# Nanobody design against YhbY

## The starting interface

The target is ribosome assembly protein YhbY from Methanobacteriales, and the binder is a nanobody. Every structure and outcome here comes from modelling, so statements about binding are predictions, not measurements.

Target sequence: MNRALSAMTINIGKSGINENVIEEIKRQLKDKEILKLRFSKNISSQKESYISQIIEKSNSKLIDLRGNVAVIIKKKR

Starting design: QVQLQESGGGLVQAGGSLRLSCAVSGIAVSKLDTYWYRQAPGKQRELVAIILSKGTTTYADSAKGRFTISRDNTKNTVYLQMDNLKPEDTAVYYCNALDGSVEYWGQGTQVTVSS

Numbering is sequential along each chain, not by an antibody scheme.

The nanobody sits across a target helix and a neighbouring strand. On the helix, binder Leu47 rests against target Ile55 and Glu56, binder Thr58 and Tyr59 meet target Glu48, and binder Asp61 hydrogen-bonds to target Ser49. CDR2 follows the strand from target Leu62 to Leu65, with a salt bridge from binder Lys54 to target Asp64. Binder Tyr35, Tyr37, Asn96, Leu98 and Glu103 gather around target Lys61.

Each round makes one edit to the working design, the best so far, and is compared with it.

## Along the strand from target Lys61 to Leu65

Round 1 changes asparagine 96 to methionine in CDR3, and the design ranks worse. Asn96 hydrogen-bonds to target Lys61, whereas Met96 keeps no steady target contact and the nanobody adopts a different pose. Methionine is a poor partner for a charged amino group, so losing the polar contact is the likely cost.

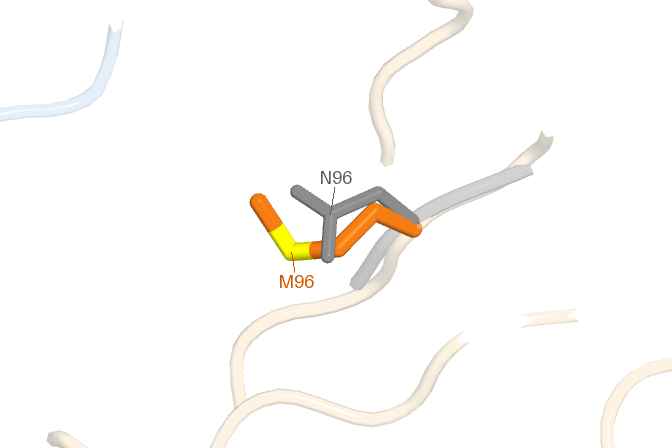
Asparagine 96 to methionine, with the old binder laid onto the new pose, the old side chain gray and the new one orange; target residues, blue in these close-ups, are too distant to appear. These views use one predicted model apiece and draw its polar contacts as dashes; the text follows the consensus of the predictions, so the two can differ.

Round 2 takes leucine 52 to valine in CDR2, and predicted binding is far weaker. Leu52 lies across target Leu62, Ile63 and Asp64; with valine, the model cannot place the binder reliably. Both residues are hydrophobic, which suggests that the strand needs leucine's longer reach or its shape.

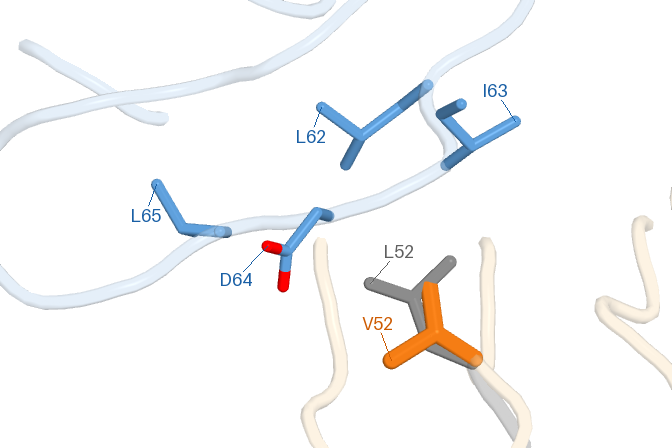
Leucine 52 to valine, laid onto the earlier pose beside target Leu62, Ile63, Asp64 and Leu65.

In round 3, aspartate 33 to isoleucine in CDR1 ranks about the same. Asp33 only grazes target Ile63, while Ile33 settles against it, and binder Leu52 reaches target Leu65. A close approach between binder Arg45 and target Lys75, both positive, also disappears. However, binder Leu47 loses its packing and backbone hydrogen bond with target Glu56, so gains and losses may cancel. Asp33 stays.

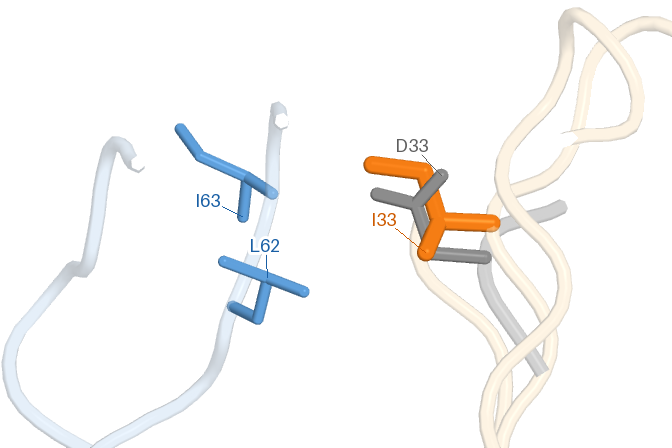
Aspartate 33 to isoleucine, with target Leu62 and Ile63.

Round 4 edits tyrosine 35 to tryptophan in CDR1, making the design less likely to bind, by the model. Like the tyrosine, Trp35 lies against target Lys61 and hydrogen-bonds to the backbone of target Leu62. These contacts do not explain the drop, but the pose differs, perhaps to accommodate the larger ring.

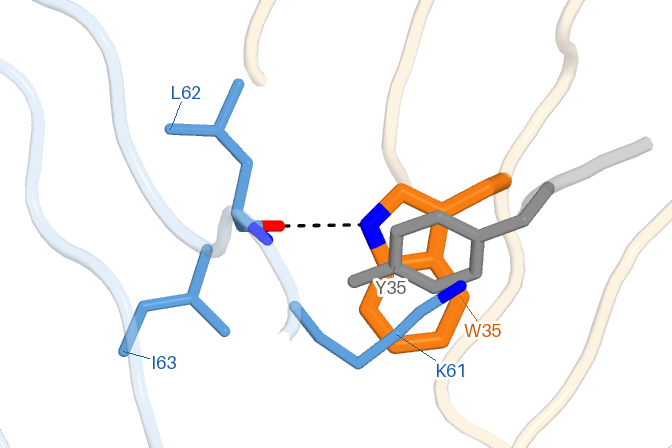
Tyrosine 35 to tryptophan, with target Lys61, Leu62 and Ile63.

## CDR3 and the patch around target Lys61

With leucine 98 to phenylalanine in round 5, predicted binding is stronger. Leu98 touches only target Lys61, while Phe98 also covers target Ile63 and Ile73. A broad nonpolar ring plausibly suits this surface of isoleucines and lysine's hydrocarbon stem. Binder Glu103 gains packing and a salt bridge with target Lys75, although binder Tyr37 loses its hydrogen bond to target Lys61. Phe98 enters the working design.

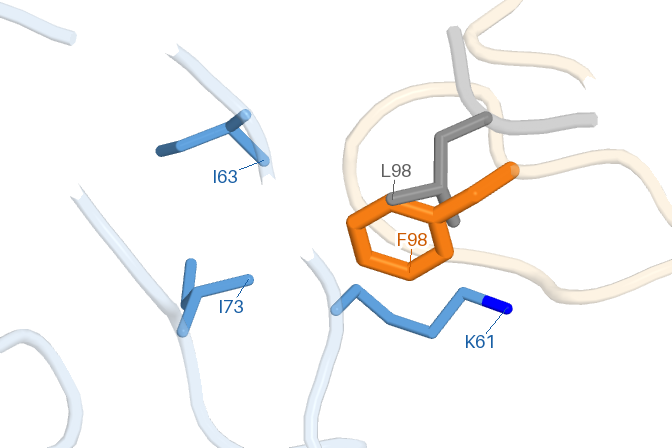
Leucine 98 to phenylalanine, with target Lys61, Ile63 and Ile73.

Round 6 changes the adjacent aspartate 99 to arginine, and the result ranks worse. Neither side chain holds a steady target contact, so the effect appears to be indirect. Binder Gly100 gains a backbone hydrogen bond to target Lys61, and binder Ser101 meets target Lys76. Meanwhile, Asn96 loses its bond to target Lys61 and Phe98 leaves both target isoleucines, probably a poor exchange.

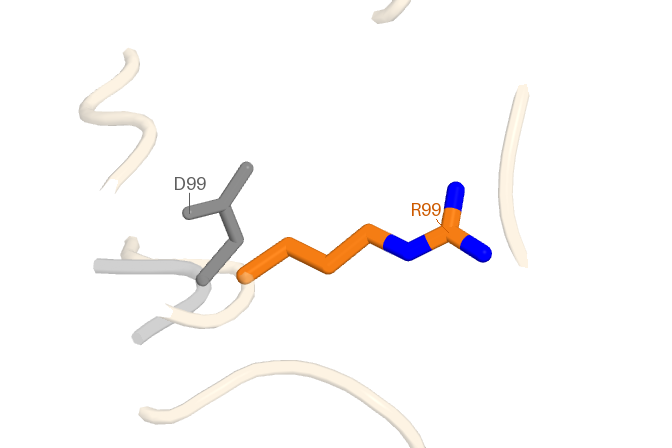
Aspartate 99 to arginine, with no target residue near enough to draw.

Phenylalanine 98 to histidine, in round 7, leaves the design far less likely to bind, by the model. The packing against target Lys61, Ile63 and Ile73 gives way to an uncertain pose. Histidine is aromatic but smaller and more polar. Since leucine also supports a pose, this position seems to need hydrophobicity first and breadth second.

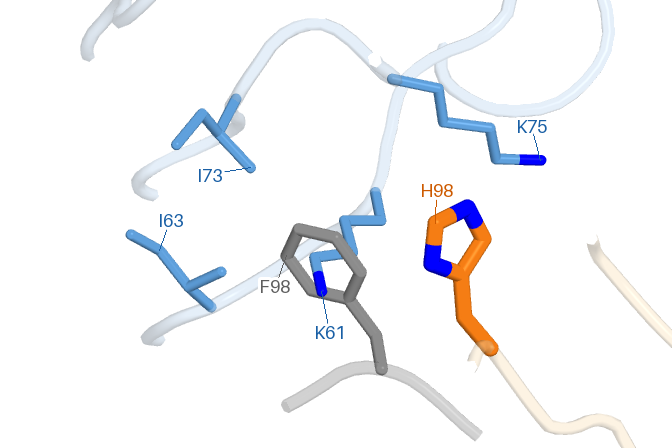
Phenylalanine 98 to histidine, with target Lys61, Ile63, Ile73 and Lys75.

## CDR1 and CDR2 at the strand

Round 8 tries tyrosine 35 to glutamine, and predicted binding is much weaker. Tyr35 both packs against target Lys61 and bonds to the backbone of target Leu62, but the glutamine variant has no dependable pose. Glutamine can donate a hydrogen bond, yet lacks a rigid, flat face. Together with the tryptophan result, this points to a need for tyrosine's particular size and geometry.

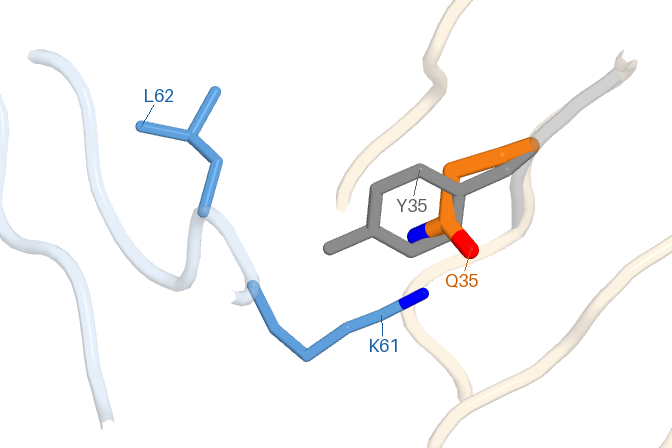
Tyrosine 35 to glutamine, laid onto the earlier pose beside target Lys61 and Leu62.

In round 9, isoleucine 50 to tyrosine in CDR2 ranks far worse. Ile50 rests on target Leu62. Tyr50 keeps that contact, packs against target Asp64, and hydrogen-bonds to both Asp64 and the backbone of target Leu65. But the pose shifts: binder Leu47 leaves target Glu56, binder Leu52 leaves target Leu62, and binder Asp61 approaches the like-charged target Glu48. Even with added packing between binder Glu103 and target Lys61, the bulky ring seems to disrupt more than it adds.

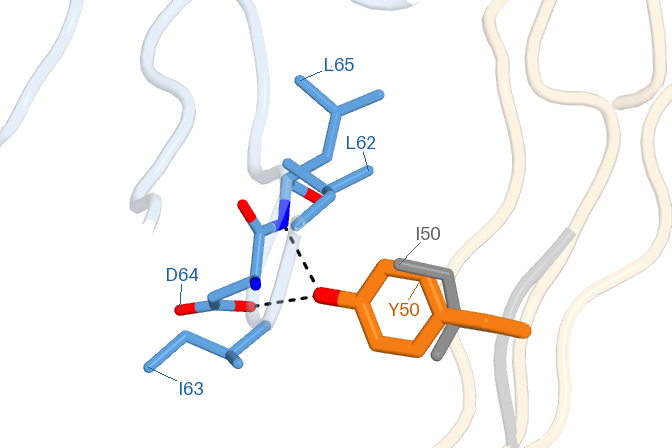
Isoleucine 50 to tyrosine, with the old binder laid onto the new pose beside target Leu62, Ile63, Asp64 and Leu65.

Round 10 makes the CDR1 edit threonine 34 to methionine, and the design is more likely to bind, by the model. Neither residue has a steady target contact, and the only change elsewhere is that binder Lys64 stops packing against target Glu48. The contacts do not account for the gain, though methionine might better support the neighbouring Tyr35 from within the nanobody. Met34 is carried forward.

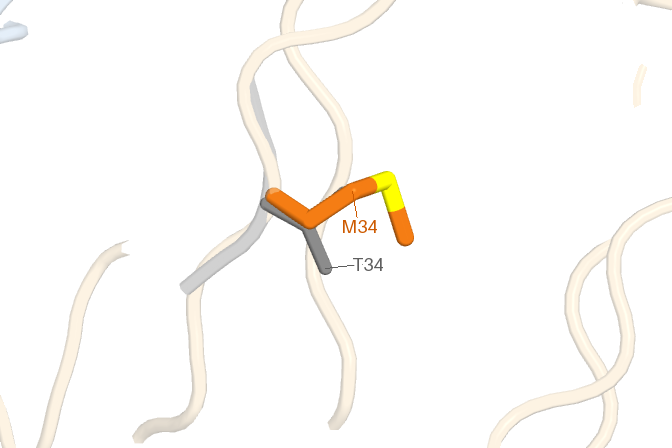
Threonine 34 to methionine, with no target residue close enough to show.

## The helix at target Glu48 and Ile51

Threonine 58 to valine, in CDR2, ranks better in round 11. In the working design Thr58 packs against target Glu48 and Ile51, and Val58 does the same, while binder Asp61 loses its packing on target Ser49. Valine keeps threonine's branched shape but replaces the hydroxyl with a methyl, likely a better match for isoleucine and the carbon stem of glutamate. The working design takes Val58.

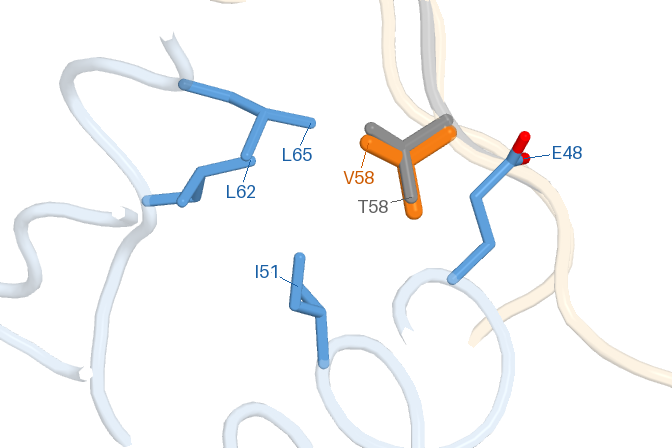
Threonine 58 to valine, with target Glu48, Ile51, Leu62 and Leu65.

## The rim and the loop at target Lys75 and Lys76

Round 12 repeats aspartate 99 to arginine, now with Met34 and Val58 present, and predicted binding is essentially unchanged. Again neither residue steadily touches the target. Binder Ser101 gains packing and a backbone-to-backbone hydrogen bond with target Lys76, this time without Asn96 or Phe98 losing contacts. That may be why the earlier penalty is absent. Asp99 stays.

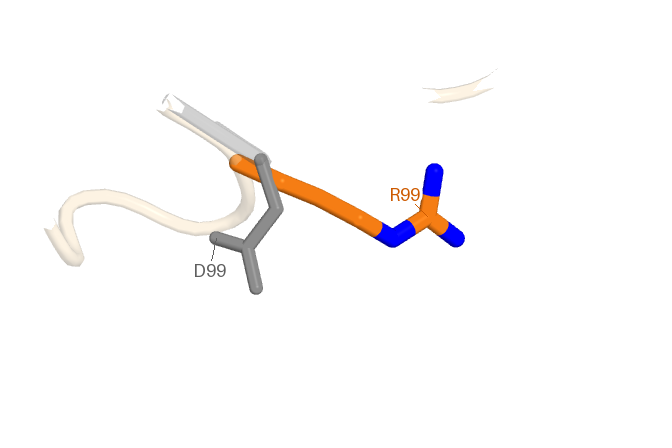
Aspartate 99 to arginine on the design carrying Met34 and Val58, with no target residue within drawing range.

Round 13, leucine 32 to tyrosine in CDR1, ranks level with the working design. Neither side chain engages the target steadily, so the ring apparently has little to offer. Binder Asp61 regains packing on target Ser49, and binder Ser101 forms a backbone bond with target Lys76, without evident benefit. Leu32 remains.

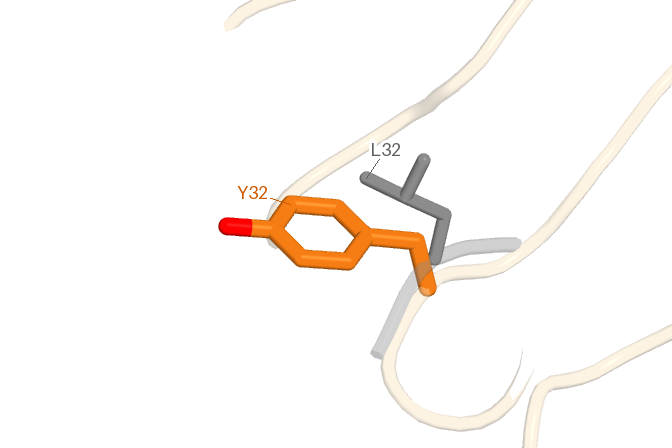
Leucine 32 to tyrosine, with no target residue near enough to appear.

Round 14 changes glutamate 103 to tyrosine in CDR3, and predicted binding is far weaker. Glu103 packs against target Lys61 and Lys75 and forms salt bridges with both; Tyr103 keeps only the packing against Lys61. Binder Phe98 also loses target Lys61, and binder Val58 loses target Ile51. The negative charge probably anchors CDR3 between the lysines in a way a neutral ring cannot.

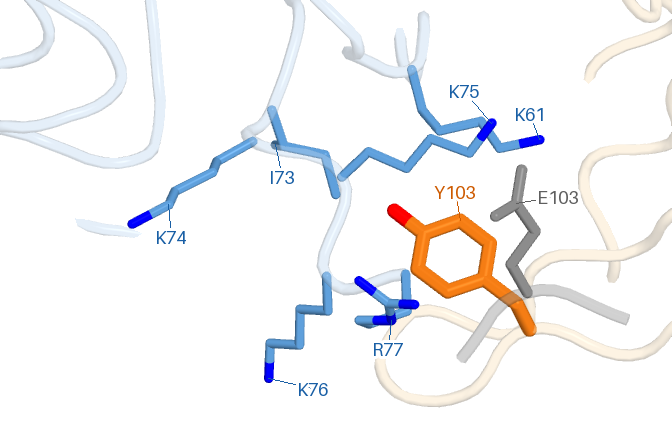
Glutamate 103 to tyrosine, with target Lys61, Ile73 and Lys74 through Arg77.

## The helix around target Ser52

In round 15, valine 58 to tyrosine ranks far worse. Tyr58 retains valine's packing against target Glu48 and Ile51, extends to target Ser52, and hydrogen-bonds to the backbones of Glu48 and Ser52. Its neighbours give way, however: binder Leu47 loses target Ser52, and binder Tyr59 loses its backbone bond to target Glu48. The site appears sized for a small residue such as threonine or valine.

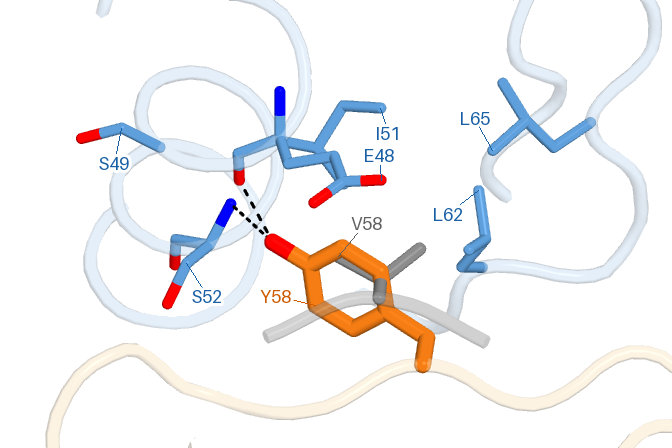
Valine 58 to tyrosine, with target Glu48, Ser49, Ile51, Ser52, Leu62 and Leu65.

## CDR3 beside target Lys76

Serine 101 to glutamine, in round 16, leaves the design about as likely to bind, by the model. Both side chains merely brush target Lys76, so the extra length seems to go unused. Binder Asp61 regains its packing on target Ser49, again to no clear effect. Ser101 stays.

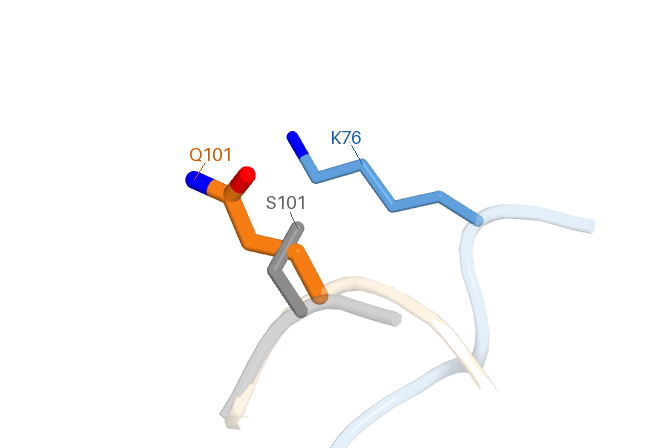
Serine 101 to glutamine, with target Lys76.

## What YhbY wants from a binder

The best design carries leucine 98 to phenylalanine, threonine 34 to methionine and threonine 58 to valine. It ranks far better than the start, and its predicted interface is confident.

Final design: QVQLQESGGGLVQAGGSLRLSCAVSGIAVSKLDMYWYRQAPGKQRELVAIILSKGTTVYADSAKGRFTISRDNTKNTVYLQMDNLKPEDTAVYYCNAFDGSVEYWGQGTQVTVSS

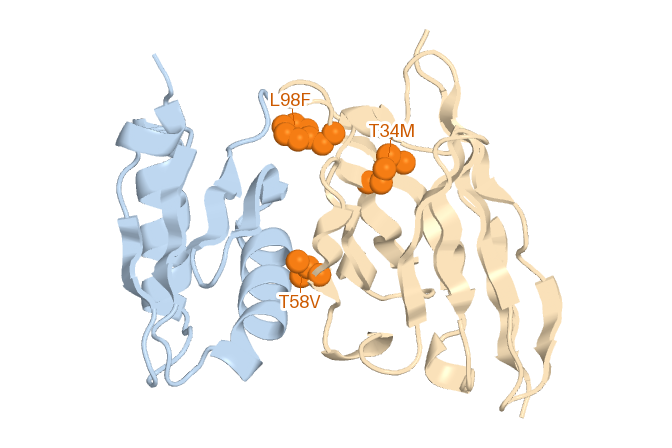
The final complex, with the target pale blue, the binder pale orange and side chains that differ from the start as orange spheres.

Around target Lys61, the predictions favor a mix of packing and polar partners: binder Tyr35 lying alongside, Tyr37 and Asn96 supplying hydrogen bonds, and Glu103 bridging to both that lysine and target Lys75. Position 98 does best with a broad hydrophobic ring that reaches target Ile63 and Ile73.

Along the strand and helix, they favor aliphatic side chains of the right size: binder Ile50 and Leu52 on the strand, and Val58 against target Glu48 and Ile51. Binder Leu47, Lys54, Thr56, Tyr59 and Asp61 also contact the target but are untested. Met34 is favored for reasons that remain unclear, while the edits tried at binder positions 32, 33, 99 and 101 bring no predicted gain.

The predictions argue against replacing Tyr35, shortening Leu52, making position 98 polar, or removing the polar groups of Asn96 and Glu103. They also disfavor bulky rings at binder positions 50 and 58, where new hydrogen bonds come at the expense of neighbouring contacts.